Designing a minibinder for a thioredoxin family protein

The target is a thioredoxin family protein from Anaerolinea thermolimosa.

Target sequence: MNVKILGSGCASCKSMYNDVTRIVARNGWEVEVEYIQDLEKILAYGVMATPVLVVDEKVAMLGRRGSSKIERVLREAIKMQIS

Starting binder: GDEIEKFMEFLEWVVEYILKKMKKNKDKTPKQYIQLLLAFLQEKFPGVNTDKLAKKFLKAFKKALKNKTSAKDVAKEFLKLFIEEQ

All structures and binding effects described here are computed, not measured.

Q: In the starting binder, our first template, Y17 touches target D38 and L39 and hydrogen-bonds to the latter's backbone. Binder K44 bonds to the target G46 backbone, and binder G47 has no steady contact. Does predicted binding rise after Y17E, K44A and G47N?

A: No, it falls. E17 keeps only the packing against target L39, and A44 just grazes target M48. Losing the backbone hydrogen bonds is a likely cause.

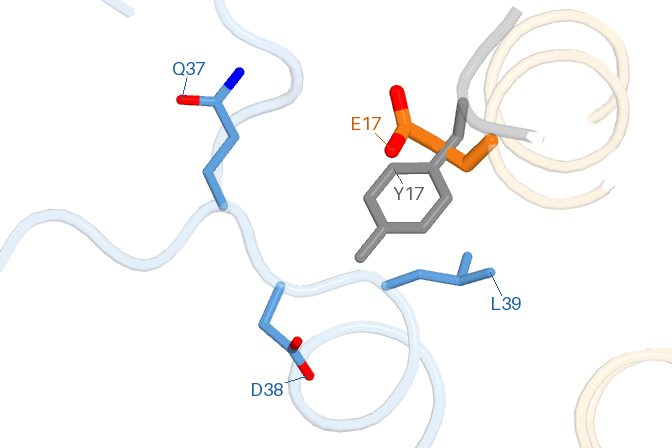
Y17E beside target Q37, D38 and L39, with the old side chain gray, the new one orange and target residues blue. These views use one predicted model apiece and draw its polar contacts as dashes; the text counts only contacts that most of the models share.

Q: Binder Y17 and K44 bond to the target backbone, while L41 makes no lasting contact. Would a Y17K, L41V and K44D variant be predicted to bind less well than the template?

A: Yes, far less well, and it cannot be placed reliably on the target. Replacing the same hydrogen-bonding residues may again be responsible.

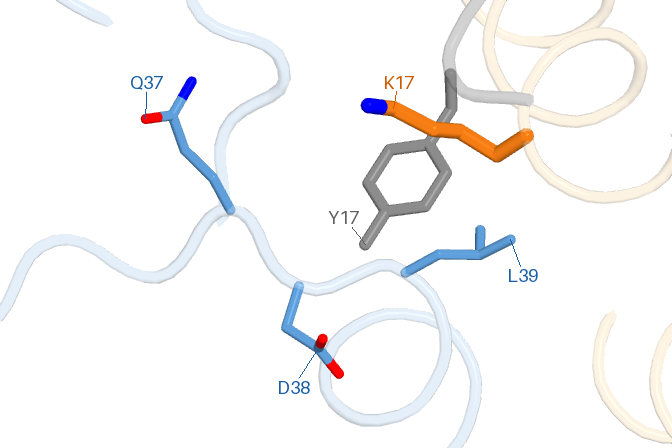
Y17K with target Q37, D38 and L39.

Q: Binder W13 rests against target S8, L39, I42 and T50, and binder F40 against target L43, G46 and M48. Binder I4 has no steady contact. Could I4E, W13F and F40N cost the binder some of its modelled grip?

A: No, the grip tightens, and this variant becomes the template. N40 keeps the old ring's neighbors and adds a hydrogen bond to the target L43 backbone. The smaller F13 retains target S8 and I42, while binder F10 gains target I42, A49 and T50. The new bond and a better-seated F10 may both help, though no single mutation can be credited.

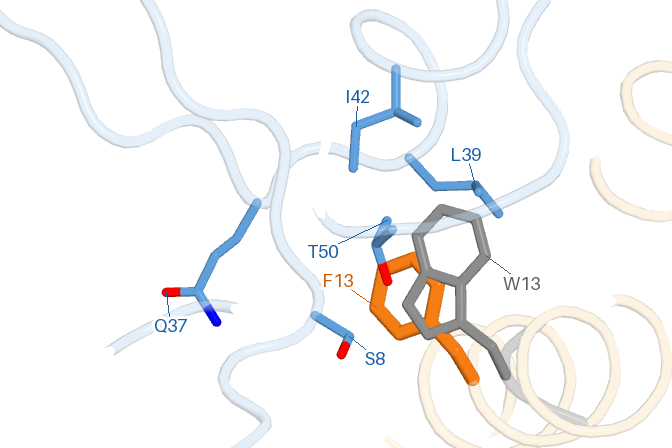
W13F with target S8, Q37, L39, I42 and T50.

Q: Binder N40 now bonds to the target L43 backbone and touches target L43, G46 and M48. Does N40H weaken or strengthen the predicted grip?

A: It weakens it greatly. H40 bonds to the target V47 backbone instead and leaves target M48, while binder F10 loses target I42 and T50. A ring probably fits this stretch of backbone less well than a compact amide.

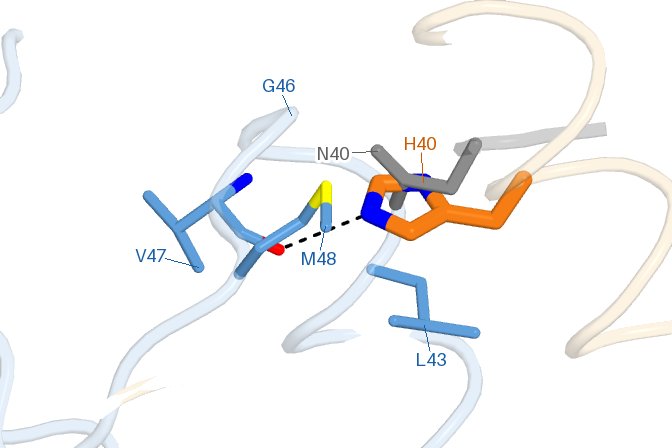
N40H with target L43, G46, V47 and M48.

Q: Binder F7 touches target M48, binder F10 nestles among target I42, L43, M48, A49 and T50, and binder Y17 holds target D38 and L39. Would F7Y, F10Y and Y17L be expected to raise or lower binding?

A: Lower it, most likely by a lot. The binder shifts, leaving Y7 without steady contact, Y10 with only target M48, and L17 against target L39 with no hydrogen bond. Burying a hydroxyl is costly, so tyrosine may suit position 10 poorly, but the other mutations could matter as much.

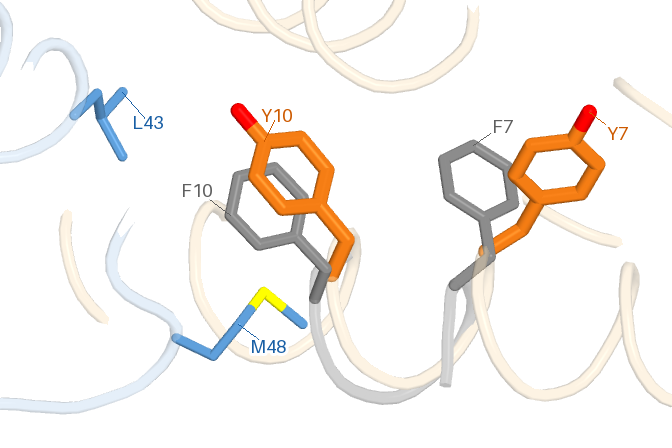
F10Y and F7Y with target L43 and M48, the old binder laid onto the new pose.

Q: Binder F13 touches target S8 and I42, binder Y17 meets target D38 and L39, and binder L36 lies against target E40. Does computed binding rise after F13A, Y17V and L36P?

A: No, it falls sharply, and no dependable bound arrangement emerges. Removing aromatic rings probably strips away packing surface, and proline may distort the binder's second helix.

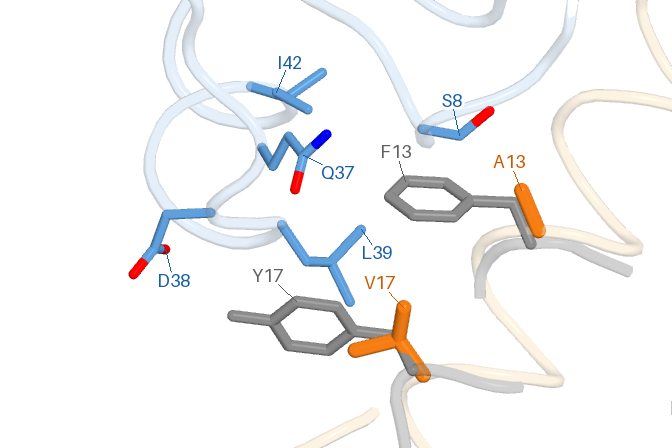
F13A and Y17V with target S8, Q37, D38, L39 and I42.

Q: Binder L36 touches only target E40. Would the L36M variant be predicted to bind less well than the template?

A: No, it is predicted to bind better, and L36M is carried forward. M36 keeps target E40 and also reaches target L43. Its longer, flexible side chain seems to cover more of this hydrophobic surface.

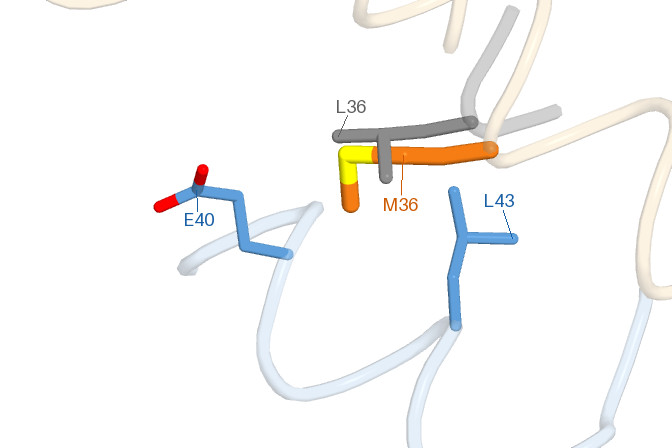
L36M with target E40 and L43.

Q: Binder K24, in the first helix, has no steady target contact. Could K24Q loosen the modelled grip?

A: No, the grip stays about as before, and the template is unchanged. Q24 also lacks a target partner, which probably explains the indifference.

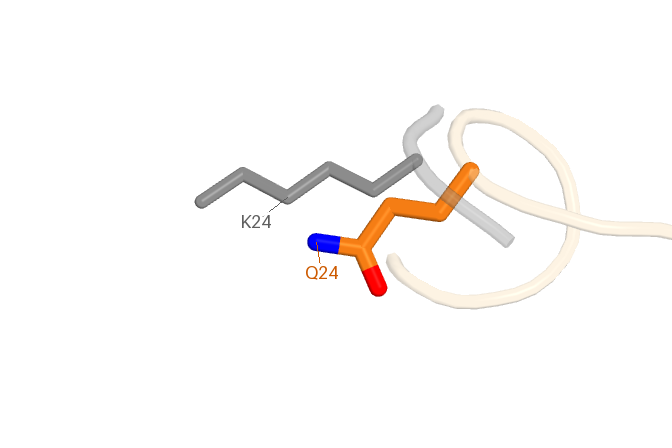
K24Q, with no target residue near enough to draw.

Q: Binder F10 sits in the patch around target I42 and M48, binder K28 forms a salt bridge with target E40, and binder L41 now touches target M48. Do F10M, K28N and L41F weaken or strengthen the predicted grip?

A: They weaken it greatly, leaving the binder's placement uncertain. Loss of the central ring is a plausible cause, although crowding at position 41 or the missing charge could contribute.

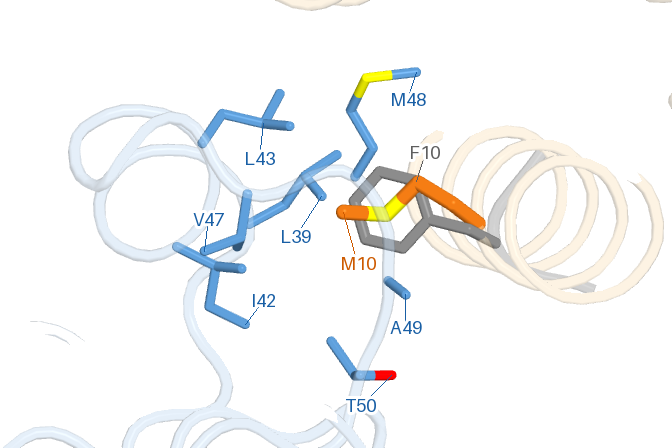
F10M with target L39, I42, L43 and V47 through T50.

Q: Binder Y33, in the second helix, lies against target E40. Relative to the template, would Y33I be expected to raise or lower binding?

A: Lower it, most likely. I33 touches both target L39 and E40, but binder Y17 loses its backbone hydrogen bond. The extra packing apparently fails to repay that loss.

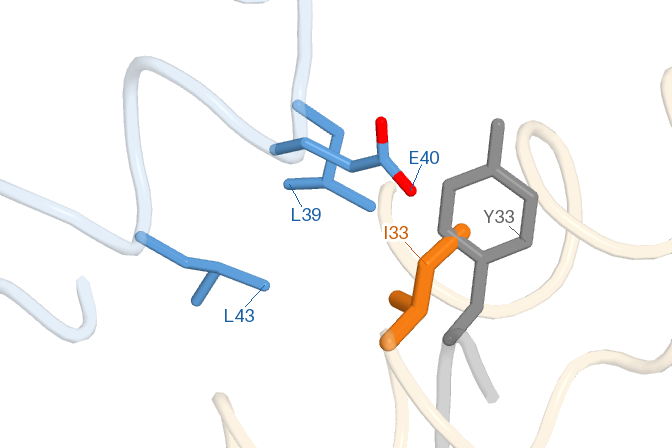
Y33I with target L39, E40 and L43.

Q: Binder Y17 touches target D38 and L39 and bonds to the L39 backbone. Does predicted binding rise after Y17K alone?

A: No, it falls. K17 still touches target L39, but forms neither the hydrogen bond nor a salt bridge to target D38. Tyrosine's ring and hydroxyl seem more useful here than a positive charge.

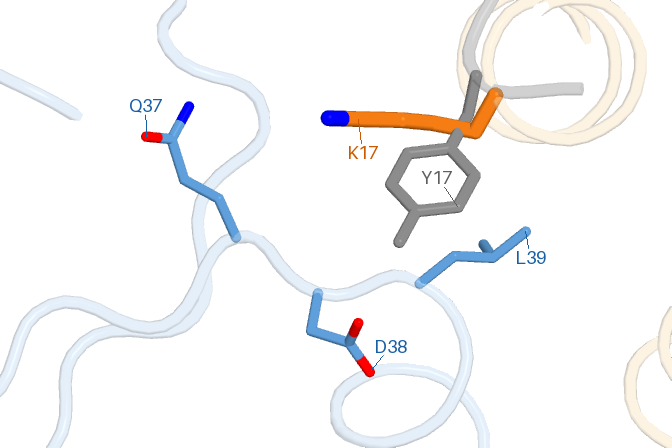
Y17K with target Q37, D38 and L39.

Q: Binder K28 reaches from a loop to pair with target E40, while binder K23 and L79 have no steady contacts. Would a K23A, K28A and L79M variant be predicted to bind less well than the template?

A: No, it is predicted to bind better and becomes the template. None of the new side chains holds the target, but binder Q32 now hydrogen-bonds to target E40. That may offset the lost salt bridge, though the contacts do not fully explain the gain.

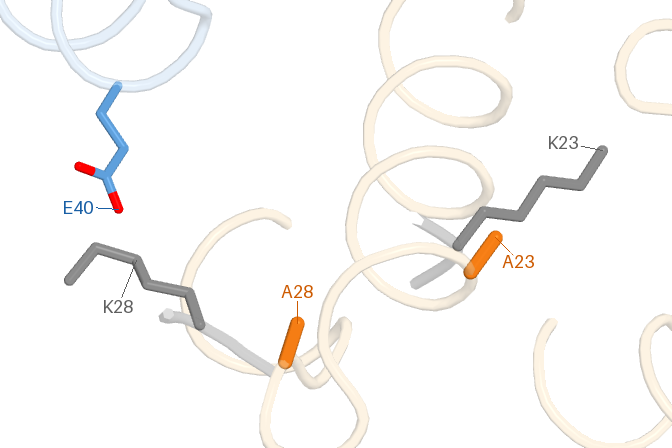
K28A and K23A with target E40.

Q: Binder Q32 bonds to target E40, binder L41 touches target M48, and binder D2 has no steady partner. Could D2N, Q32R and L41I cost some of the modelled grip?

A: No, the grip tightens, and all three join the template. R32 forms a salt bridge with target E40, I41 stays against target M48, and N2 remains unengaged. The charge pair is the likeliest contributor, but it is not tested alone.

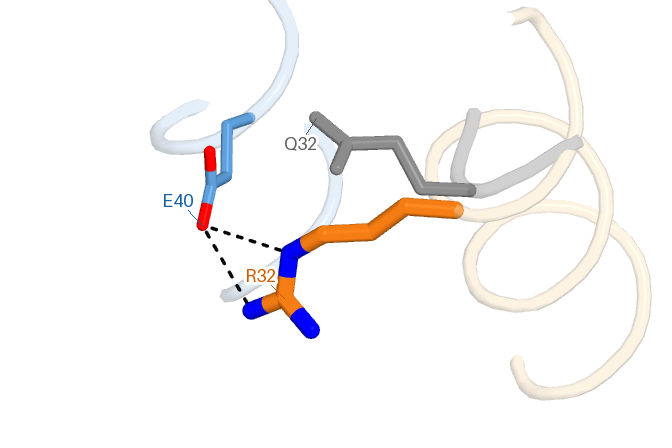
Q32R with target E40.

Q: Binder Y17 holds target D38 and L39, binder M36 covers target E40, L43 and A44, and binder L37 touches target L43. Do Y17L, M36I and L37V weaken or strengthen the predicted grip?

A: They weaken it severely, and no reliable complex is found. Leucine cannot supply tyrosine's hydrogen bond, and the shorter, beta-branched residues may reach less far and suit a helix less well.

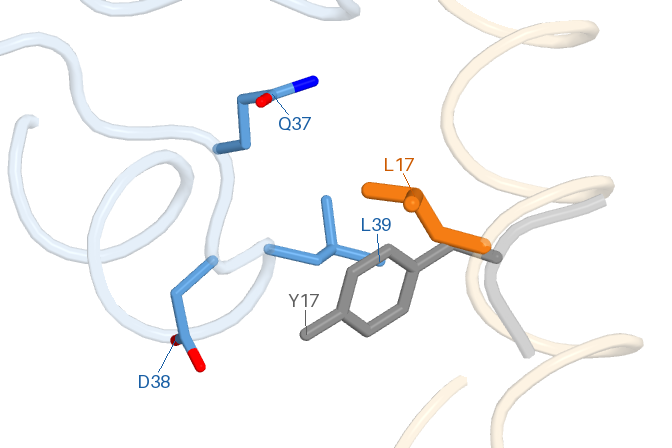
Y17L with target Q37, D38 and L39, the variant laid onto the template's pose.

Q: Binder N40 now bonds to the backbones of target L43 and V47 and touches target G46. Would N40R be expected to raise or lower binding?

A: Lower it, most likely. R40 keeps the bond to target L43 and touches target M48, but loses target V47 and G46. As with histidine, the larger side chain seems unable to match asparagine's close fit.

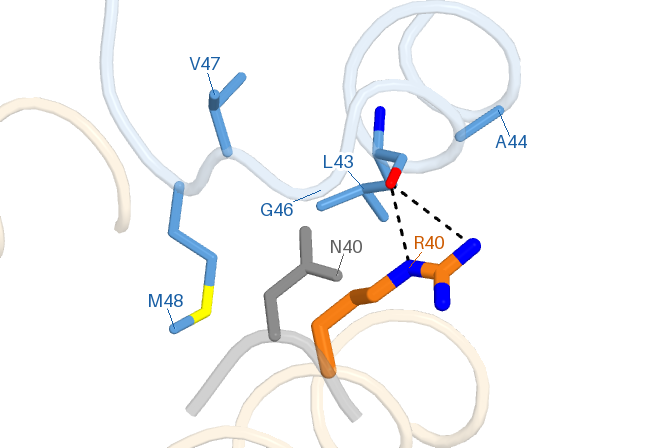
N40R with target L43, A44, G46, V47 and M48.

Q: Binder F10 occupies the patch around target I42 and M48, binder F13 touches target S8, L39 and I42, and binder N40 bonds to the target backbone. Does computed binding rise after F10Y, F13R and N40R?

A: No, it falls steeply, with no trustworthy placement. N40R is already unfavorable alone, and adding a hydroxyl and a charge to largely hydrophobic contacts probably compounds the damage.

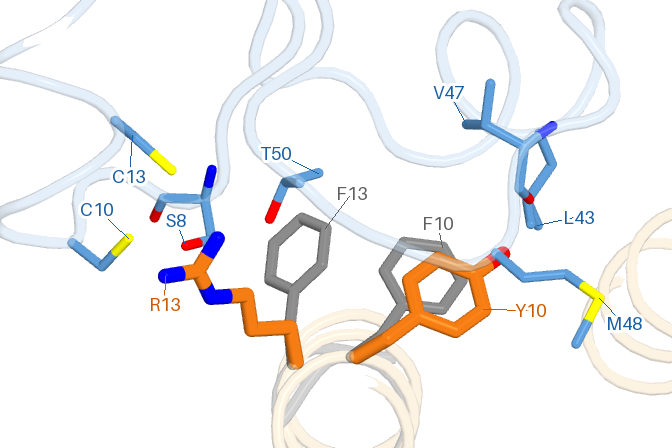
F10Y and F13R with target S8, C10, C13, L43, V47, M48 and T50, the variant laid onto the template's pose.

Q: Binder F7 touches target M48, binder F10 covers the surrounding patch, and binder M36 spans target E40, L43 and A44. Would an F7H, F10V and M36H variant be predicted to bind less well than the template?

A: Yes, far less well, and its position is too uncertain to assign contacts. Small valine and polar histidines probably leave the target's hydrophobic surface poorly covered.

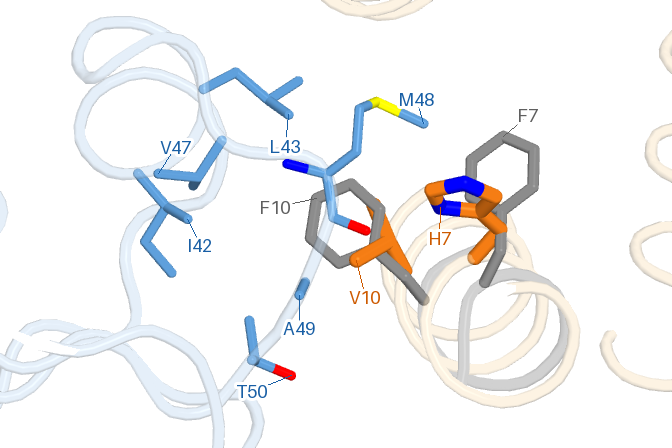
F10V and F7H with target I42, L43 and V47 through T50.

The best design carries D2N, I4E, W13F, K23A, K28A, Q32R, L36M, F40N, L41I and L79M, and is predicted to bind far better than the start.

Final binder: GNEEEKFMEFLEFVVEYILKKMAKNKDATPKRYIQMLLANIQEKFPGVNTDKLAKKFLKAFKKALKNKTSAKDVAKEFMKLFIEEQ

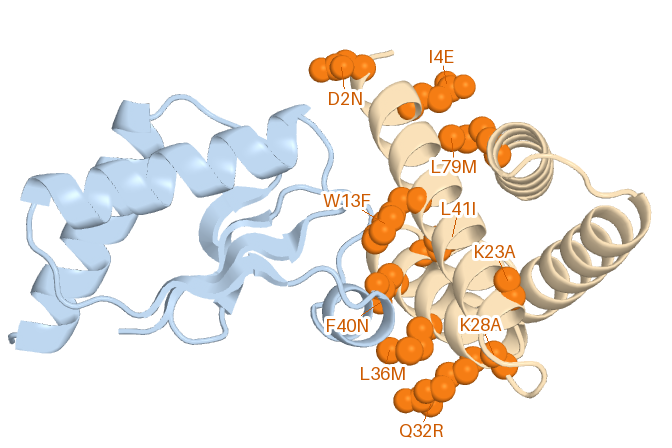
The final complex, with the target pale blue, the binder pale orange and side chains that differ from the start as orange spheres.

The predictions favor an aromatic face on the binder's first helix. Binder F10 sits among target I42, L43, M48, A49 and T50, flanked by binder F7 and F13. Binder V14 and Y17 meet target L39, with the tyrosine also bonding to its backbone.

On the binder's second helix, they favor tyrosine at 33 against target L39 and E40, flexible methionine at 36 across target E40, L43 and A44, and compact asparagine at 40 for the backbone of target L43 and V47. Arginine at 32 opposite target E40 and isoleucine at 41 against target M48 also appear suitable, though they arrive together.

The predictions argue against replacing binder Y17, shrinking Y33 to isoleucine, or putting histidine or arginine at 40. Combinations that put polar or nonaromatic residues at binder positions 10 and 13, or proline, isoleucine or histidine at 36, are also best avoided.